Scientist: An aspartate sits on a loop beside a hydrophobic patch in our target, the GATase cobBQ-type domain of cobyric acid synthase from Saccharophagus degradans.

The target sequence is: HLKIRVPVWQRISNHTDFDPLRLHPQVDFAFVGPGQSLEGADLIILPGTKNTIADLNFMRSQGWDTQLAKHLRYGGKVLGICGGLQMLGTALHDPHGIESPASSVNGLGYLDFETTFTQHKTLLNLQGELHINDKPVAISGYEIHAGLSTGPAFQRPIIYCEGQPEGCRSADDQIIATYWHGLFSQPSA

The starting minibinder, 77 residues long, is: SLVEKLALLVADNYIAFFELGKPLTKKRWESLVEIAKILSDKEMKEIFKNDIEKMKKYKLSKEEKKYIKEIEKILNQ

In silico complex, binder last:
Amino acid sequence: HLKIRVPVWQRISNHTDFDPLRLHPQVDFAFVGPGQSLEGADLIILPGTKNTIADLNFMRSQGWDTQLAKHLRYGGKVLGICGGLQMLGTALHDPHGIESPASSVNGLGYLDFETTFTQHKTLLNLQGELHINDKPVAISGYEIHAGLSTGPAFQRPIIYCEGQPEGCRSADDQIIATYWHGLFSQPSA
Amino acid sequence: SLVEKLALLVADNYIAFFELGKPLTKKRWESLVEIAKILSDKEMKEIFKNDIEKMKKYKLSKEEKKYIKEIEKILNQ
């Protein structure tokens, strides 16, 4: 079975989007709660959150940052979704106190981009193509977030929507990330 | 499917790790066997077959050769 693990943030969002993976007969899926370990996964998915800075602090308090580093060091795959994407960058800036008192914090530092939280939200239902290997797959999803992420990592996108690039990946392809939720409910074309 | 695509991406990471000269654990070899069982799309199977063939260029232990033979058997059914 393919071992997929999703750490459960205190403010996790959209967790039911994982039901197709959780119910898949060839997938050993688990949500990982407080005090539990991420070790032994094939794929770690960093899910969305309603408060990225607070849940990054929570993730660090559980030692999951160290476990993630070990997972990556031994060739494990990582996917970041929305707030999970934001955590993977180099810095998070909340100058208007959208999520907490105005602050800036270091991200996990795996992807070369920074995120600034904004006062307005993006809210869209979307159709596009997933380009994470040589064969594109038709996908749909939705995007709900308050933030702008910019940096060189986005020069290597994973999704195209009407020719517009979205998401990013690390130079070695070990880490991929997107703002899109709901990816796992779509049959591939 | 998306699950098949995720499985192939996981496999690509393990194969890249191996090609850097770093041995895979028994659990990671077992994951590659399980990925072979997941793949049903003919093109994705062919991609994985080609990647497995590349691993044969390296010096392989008896155990590693056994895993590769098992993967190939599954992919060629």

How do they meet?

Colleague: That aspartate, target Asp42, hydrogen-bonds with binder Tyr14 and Ser31 and forms a salt bridge with binder Arg28. The binder's first helix supplies most of the other contacts. All structures and binding outcomes here are computational predictions, not experimental measurements.

Scientist: Binder Leu2, at the start of that helix, rests against target Leu183 and Phe184. If Leu2Met were the only difference, would binding remain the same?

Colleague: Yes, predicted binding is about the same, so the starting design stays. Met2 keeps target Phe184, trades Leu183 for Leu130, and hydrogen-bonds through its backbone to target Ser188. One hydrophobic side chain seems to substitute for another.

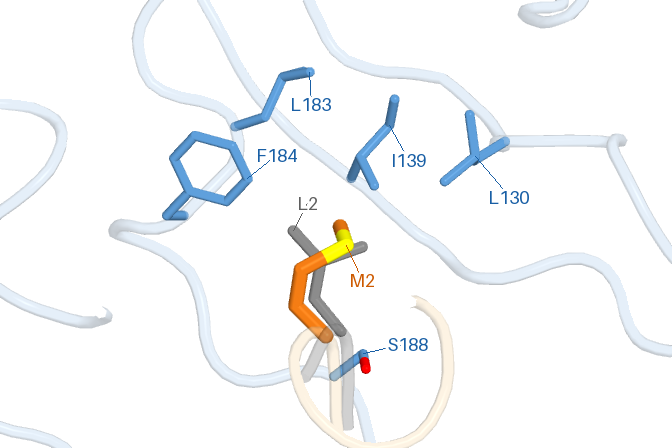
Leu2Met near target Leu130, Leu183, Phe184 and Ser188, with the old side chain gray, the new one orange and target residues blue. Throughout, dashed lines are the polar contacts of just the one model drawn; the text counts only contacts that most of the models share.

Scientist: Binder Lys5 touches target Asn133 and Val137, hydrogen-bonding to Asn133 and the Lys135 backbone. In your opinion, does the Lys5Leu variant bind more poorly or more strongly?

Colleague: More poorly, by prediction, and it has no reliable placement on the target. Leucine cannot make those hydrogen bonds, which may matter in this particular design.

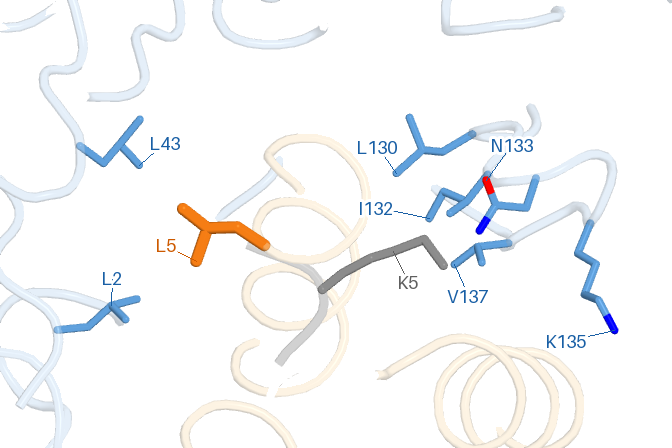
Lys5Leu with target Ile132, Asn133, Lys135 and Val137.

Scientist: Binder Leu8 grazes target Asn133, Val10 meets target Leu2 and Asp42, and Tyr14 meets target Asp42 and Gly75. Tyr58, in a binder loop, has no lasting contact. Are Leu8Phe, Val10Ile, Tyr14Met and Tyr58Asn together likely to make the binder stickier?

Colleague: No, it is predicted to be less sticky, and its position is uncertain. Losing the tyrosine's hydrogen bond to target Asp42 could contribute, but the four replacements cannot be separated.

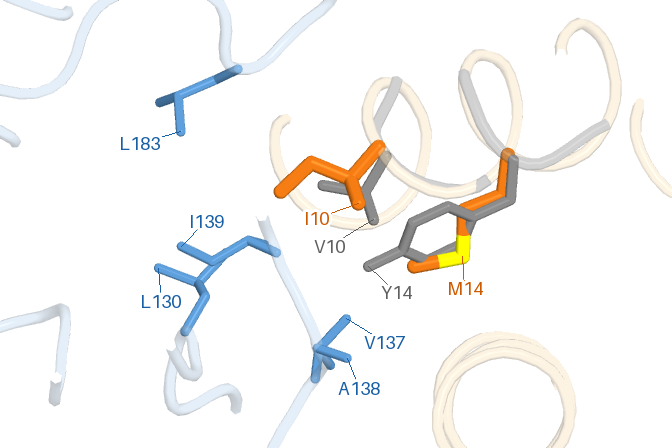
Val10Ile and Tyr14Met, with the old binder laid onto the new pose, near target Leu130, Val137 and Ile139.

Scientist: Back at binder Leu2, against target Leu183 and Phe184, tell me whether Leu2Phe leaves binding better or worse.

Colleague: Neither; modelled binding looks about equal, and leucine stays. The ring lies against target Leu130, Phe184 and Ala189. This patch apparently accepts several hydrophobic shapes without rewarding extra bulk.

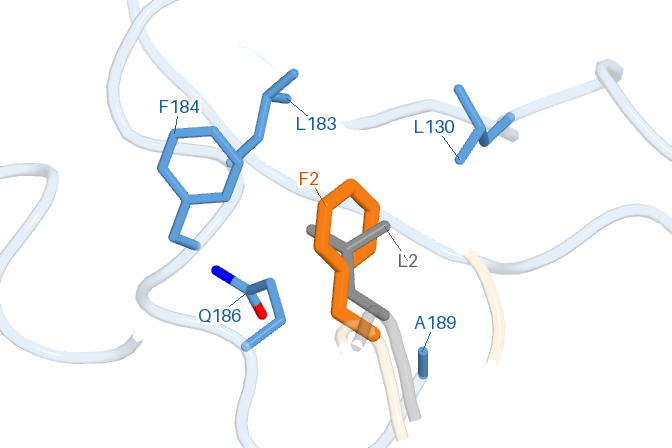
Leu2Phe with target Leu130, Phe184 and Ala189.

Scientist: Binder Lys5 bonds to target Asn133 and Lys135, while Met44, in the third helix, has no regular partner. If Lys5Ile and Met44Leu were the only differences, would binding remain the same?

Colleague: Yes, roughly, in the prediction, so the pair is not kept. The binder sits differently, however, with both new side chains against target Leu2. Similar outcomes can conceal different arrangements.

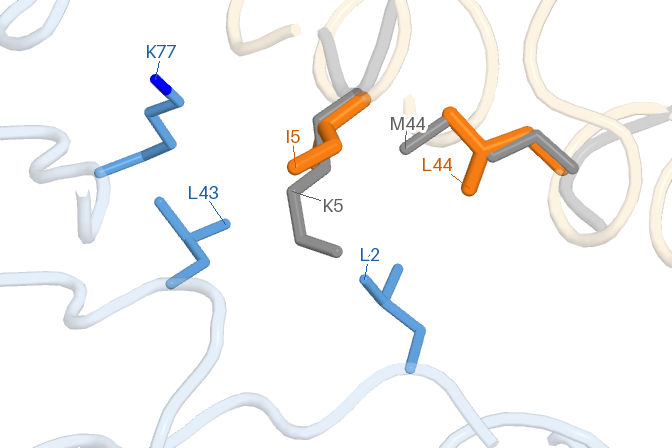
Lys5Ile and Met44Leu, with the old binder laid onto the new pose, near target Leu2, Leu43 and Lys77.

Scientist: Binder Tyr14 hydrogen-bonds to target Asp42 and leans on target Gly75. Is it true or false that Tyr14Ile binds more poorly than the best design so far?

Colleague: True, as predicted, and no dependable arrangement emerges. Isoleucine lacks both the tyrosine's reach and its hydroxyl, so it probably makes a poor partner for the carboxylate.

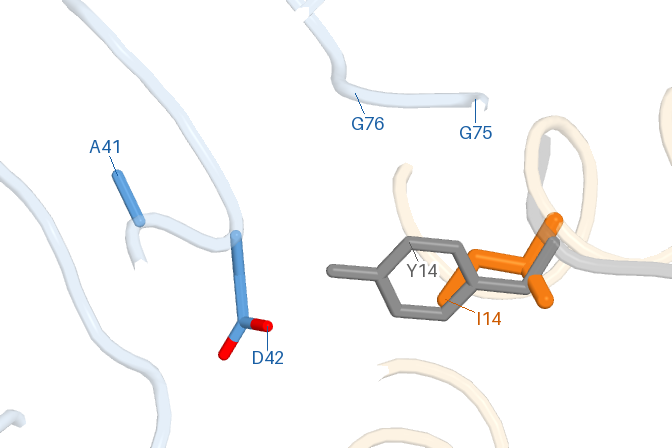
Tyr14Ile with target Ala41, Asp42, Gly75 and Gly76.

Scientist: Binder Val3 touches target His24 and Val27, and Lys5 bonds to target Asn133 and Lys135. Binder Asn13 bonds to the target's Gly76 backbone, and Phe17 covers target Tyr74 and Gly75. Are Val3Ile, Lys5Leu, Asn13Ser and Phe17Gly likely to make it stickier?

Colleague: No, less sticky is the expectation, with no clear placement. Glycine removes the ring and tends to loosen helices, but Lys5Leu is already unfavorable alone, so the blame cannot be assigned.

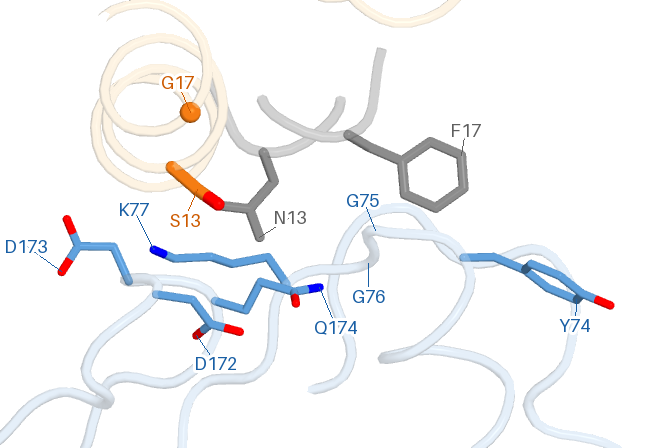
Asn13Ser and Phe17Gly with target Tyr74, Gly75, Gly76, Lys77 and Gln174.

Scientist: Take just binder Phe17, on target Tyr74 and Gly75. Tell me whether Phe17Ile leaves binding better or worse.

Colleague: Worse, by prediction, and where the binder sits is unclear. A flat ring probably covers that tyrosine and glycine in a way a short, branched side chain cannot.

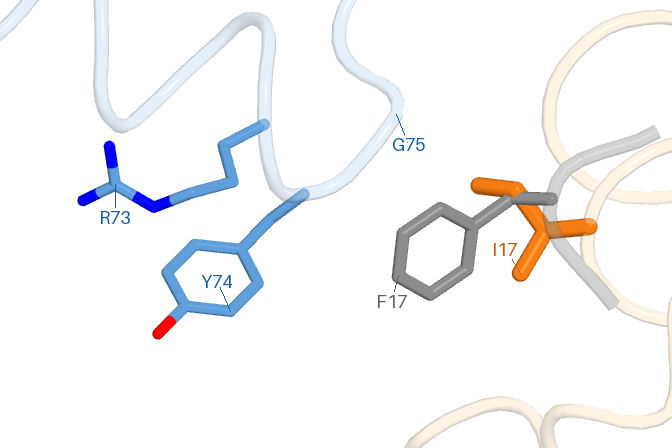
Phe17Ile with target Arg73, Tyr74 and Gly75.

Scientist: Binder Asn13 bonds to the backbone of target Gly76 and touches target Lys77 and Gln174. With Asn13Ser as the only difference, would binding remain the same?

Colleague: No, it is predicted to increase, making this the best design so far. Ser13 bonds to the target's Gly75 backbone instead and keeps the other two neighbors. Binder Leu8 gains target Ile132, while Leu9 gains target Ile176 and a backbone hydrogen bond to target Lys77. The smaller side chain may let the helix settle closer here.

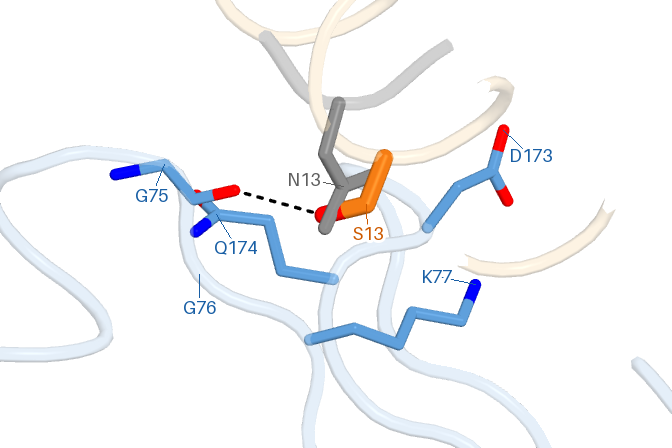
Asn13Ser with target Gly75, Gly76, Lys77 and Gln174.

Scientist: Now binder Leu2 and Leu6 both touch target Leu21 and Phe184, with Leu6 also on target Leu43. Binder Tyr14 bonds to target Asp42, and Glu19 makes no consistent contact. What is your opinion of Leu2Met, Leu6Ile, Tyr14Asn and Glu19Leu together: poorer binding or stronger?

Colleague: Poorer in the prediction, so only Ser13 carries forward. Met2 touches target Leu183 and Phe184, Ile6 keeps only Phe184, and Leu19 finds no partner. Asn14 merely brushes target Gly75, and binder Val10 loses target Leu2 and Asp42. The missing tyrosine hydrogen bond is a plausible cause, though it is not isolated.

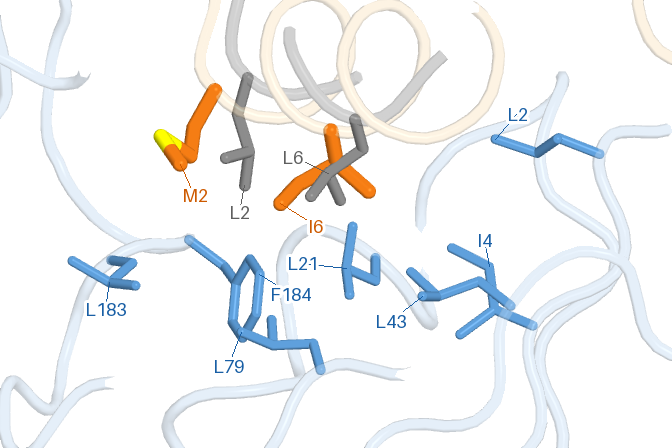
Leu6Ile and Leu2Met with target Leu21, Leu43, Leu183 and Phe184.

Scientist: Binder Leu6 sits among target Leu21, Leu43 and Phe184, and Ser13 bonds to target Gly75. Are Leu6Val and Ser13Tyr likely to make the binder stickier?

Colleague: No, it is predicted to be far less sticky, with no trustworthy placement. Valine may underfill the hydrophobic patch, tyrosine may crowd the loop, or both.

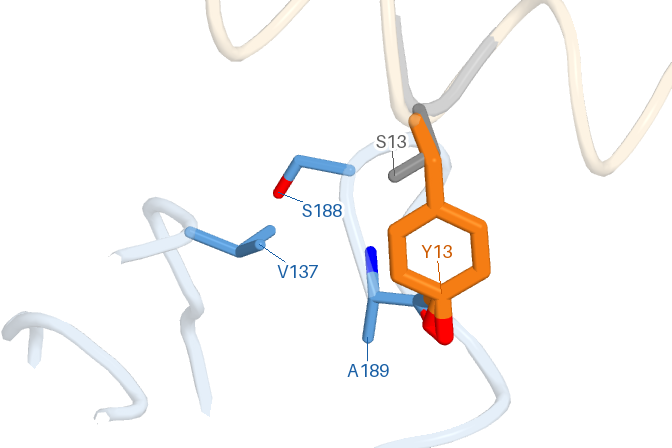
Ser13Tyr, with the old binder laid onto the new pose, near target Val137, Ser188 and Ala189.

Scientist: Binder Leu2 and Leu6 still share target Leu21 and Phe184, Ser13 bonds to target Gly75, and Ala16 only skims target Asp172 and Asp173. Tell me whether Leu2Met, Leu6Ile, Ser13Asn and Ala16Lys leave binding better or worse.

Colleague: Far better, by prediction, and all four carry forward. Lys16 forms a salt bridge with target Asp173, and the restored Asn13 bonds to the target's Gly75 backbone. Met2 meets target Leu183 and Phe184, Ile6 meets Phe184, and binder Ile35 and Ile38 gain target Leu2. A positive charge beside an acidic loop is an attractive explanation, but no variant tests it alone.

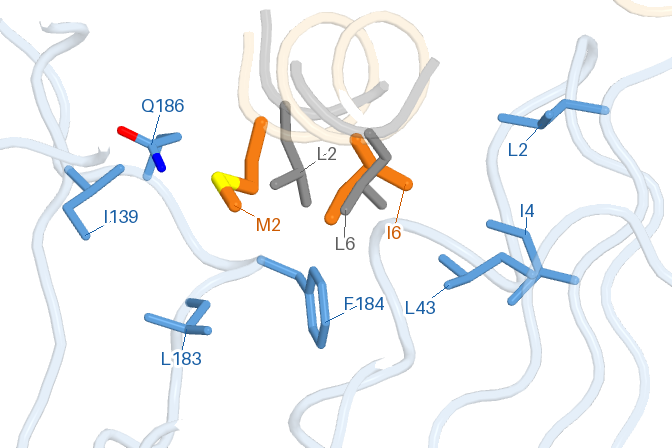
Leu2Met and Leu6Ile with target Leu43, Ile139, Leu183 and Phe184.

Scientist: In that design, binder Asn13 bonds to target Gly75, and Phe17 covers target Tyr74 and Gly75. If Asn13Tyr and Phe17Val were the only differences, would binding hold steady?

Colleague: No, computed binding falls sharply. Tyr13 touches target Gly75, Asp173 and Gln174 without the hydrogen bond, and Val17 has no persistent contact. Binder Val10 also loses target Leu2 and Leu43. Together, the replacements probably spoil the fit along this loop.

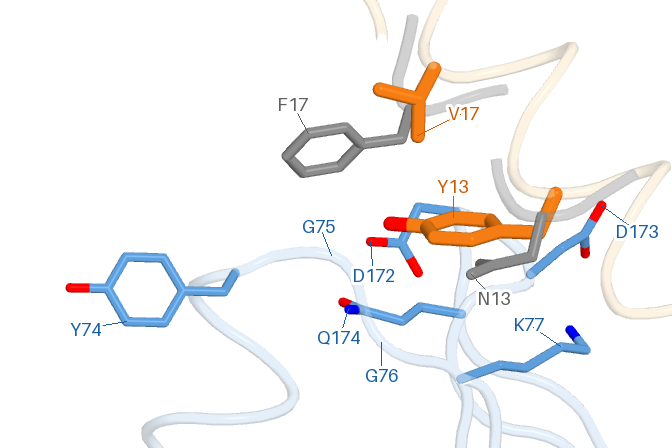
Asn13Tyr and Phe17Val with target Tyr74, Gly75, Asp173 and Gln174.

Scientist: Binder Leu9 lies against target Leu130, Ile132 and Ile176. Binder Asp12 grazes target Ile132 and Asn133, Glu34 in the second helix grazes target His1, and Asp51 in the third bonds to target Asn133. Would you judge Leu9Asp, Asp12Asn, Glu34Gln and Asp51Tyr to weaken binding or strengthen it?

Colleague: Predicted binding is comparable, so none is kept. Asp9 retains target Ile132, forms a salt bridge with target Lys77 and bonds to target Asn133. Gln34 rests on target His1, while Asn12 and Tyr51 make little or no contact. New polar interactions may offset the lost hydrophobic packing.

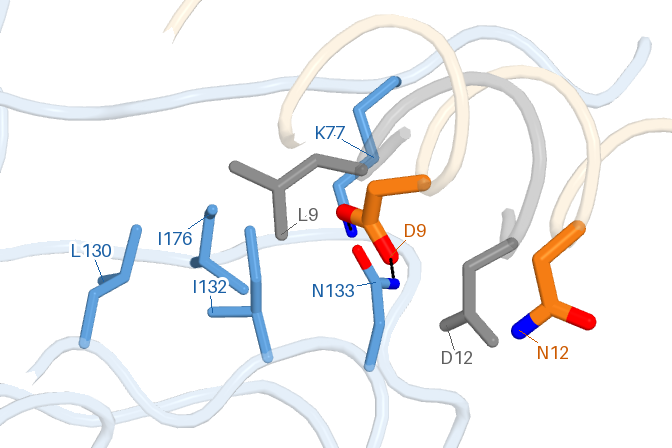
Leu9Asp and Asp12Asn with target Lys77, Ile132 and Asn133.

Scientist: Binder Ile35, in the second helix, touches target Leu2. Is Ile35Phe likely to make the binder stickier?

Colleague: No, binding is expected to be about unchanged, and isoleucine stays. Phe35 reaches target Leu2 and Asp42, but binder Val10 loses target Leu2 and Leu43. With other contacts shifting too, the ring seems mainly to redistribute the packing.

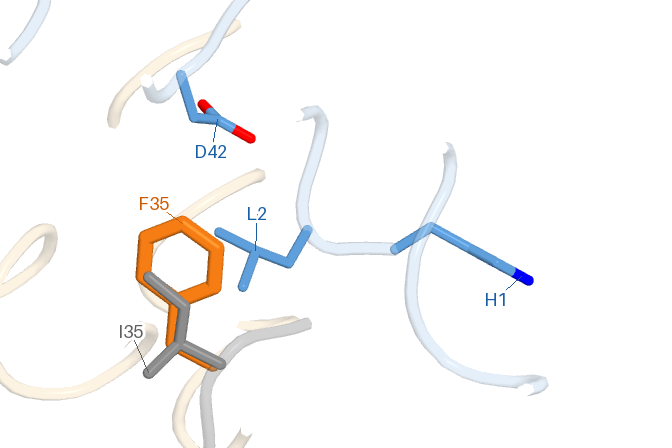
Ile35Phe with target His1, Leu2 and Asp42.

Scientist: Binder Asn13 and Tyr14 bond to target Gly75 and Asp42, respectively. Binder Lys27 sits near the like charge of target Lys3, and binder Met44 has no regular partner. Tell me whether Asn13Ser, Tyr14Ala, Lys27Ser and Met44Leu leave binding better or worse.

Colleague: Worse, as modelled. Ser13 touches target Lys77, Ala14 and Leu44 just brush target Gly75 and Val137, and Ser27 has no stable contact. Losing both hydrogen bonds may outweigh any relief of charge repulsion.

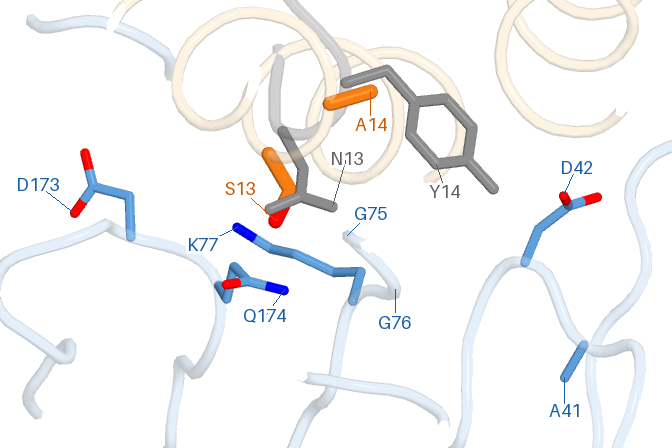
Asn13Ser and Tyr14Ala with target Asp42, Gly75 and Lys77.

Scientist: In the best design so far, binder Lys5 touches target Val137 and bonds to the target's Ala138 backbone, while Met44 remains unengaged. If Lys5Ile and Met44Leu were the only differences here, would binding remain the same?

Colleague: No, it is predicted to increase, and both carry forward. Ile5 and Leu44 both lie against target Val137, probably forming a small hydrophobic cluster. The same pair brings no gain in the starting design, where the binder shifts position, so its value seems to depend on the surrounding interface.

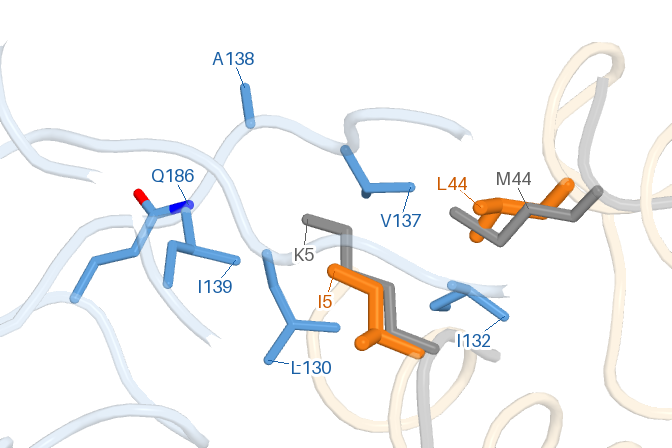
Lys5Ile and Met44Leu with target Ile132, Val137 and Ala138.

Scientist: Binder Leu8 now rests on target Ile132, and Arg28, in the second helix, bonds to the target's Tyr74 backbone. In your view, does the variant with Leu8Thr and Arg28Asp bind more poorly or more strongly?

Colleague: Far more poorly, by prediction. The binder sits differently, and neither new residue keeps hold of the target. Threonine offers less hydrophobic surface, and aspartate might be repelled by target Asp42, but their shares are unknown.

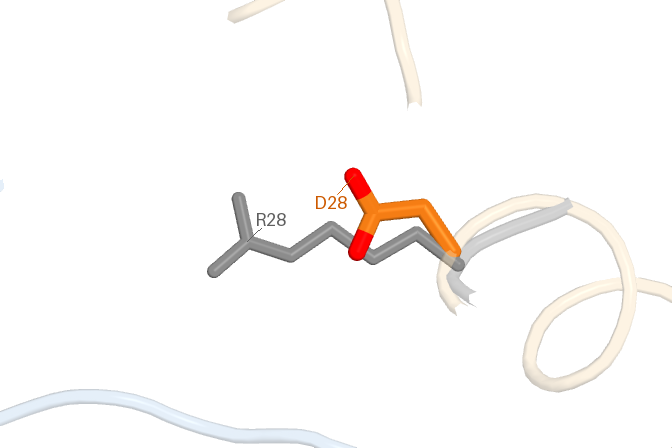
Arg28Asp, with the old binder laid onto the new pose and no target residue close enough to draw.

Scientist: Which design is best overall?

Colleague: The one with Leu2Met, Lys5Ile, Leu6Ile, Ala16Lys and Met44Leu, with position 13 back at asparagine. It is predicted to bind far better than the start, and its interface is modelled with confidence.

Its sequence is: SMVEIIALLVADNYIKFFELGKPLTKKRWESLVEIAKILSDKELKEIFKNDIEKMKKYKLSKEEKKYIKEIEKILNQ

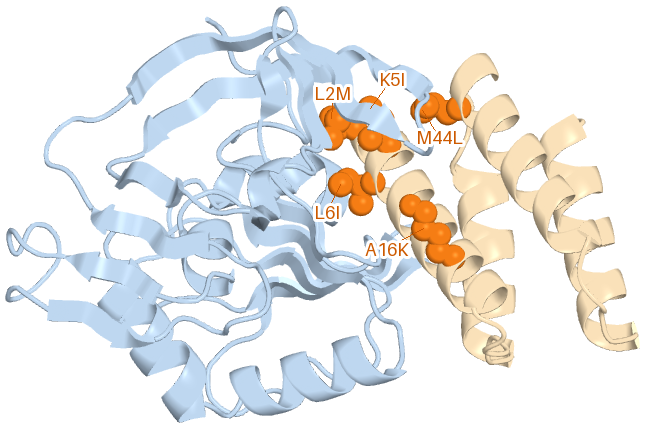
The whole final complex, with the target pale blue, the binder pale orange and side chains that differ from the start as orange spheres.

Scientist: So what does this target want from a binder?

Colleague: The predictions favor a first helix with a hydrophobic face: Met2 and Ile6 on target Phe184, Leu8 and Leu9 on target Ile132, and Val10 on target Leu2 and Leu43. In that setting, they also favor binder Ile5 and Leu44 together against target Val137. Binder positions 2 and 35 tolerate other hydrophobic shapes.

Farther along, they favor specific partners: Tyr14 for target Asp42, an aromatic Phe17 over target Tyr74 and Gly75, and asparagine or serine at binder position 13 to bond with the loop backbone. Binder Lys16 facing target Asp173 belongs to the most favorable combination.

They argue against replacing binder Tyr14 or Phe17. More tentatively, since these come only in combinations, they disfavor tyrosine at binder position 13, valine at 6, threonine at 8 and aspartate at 28.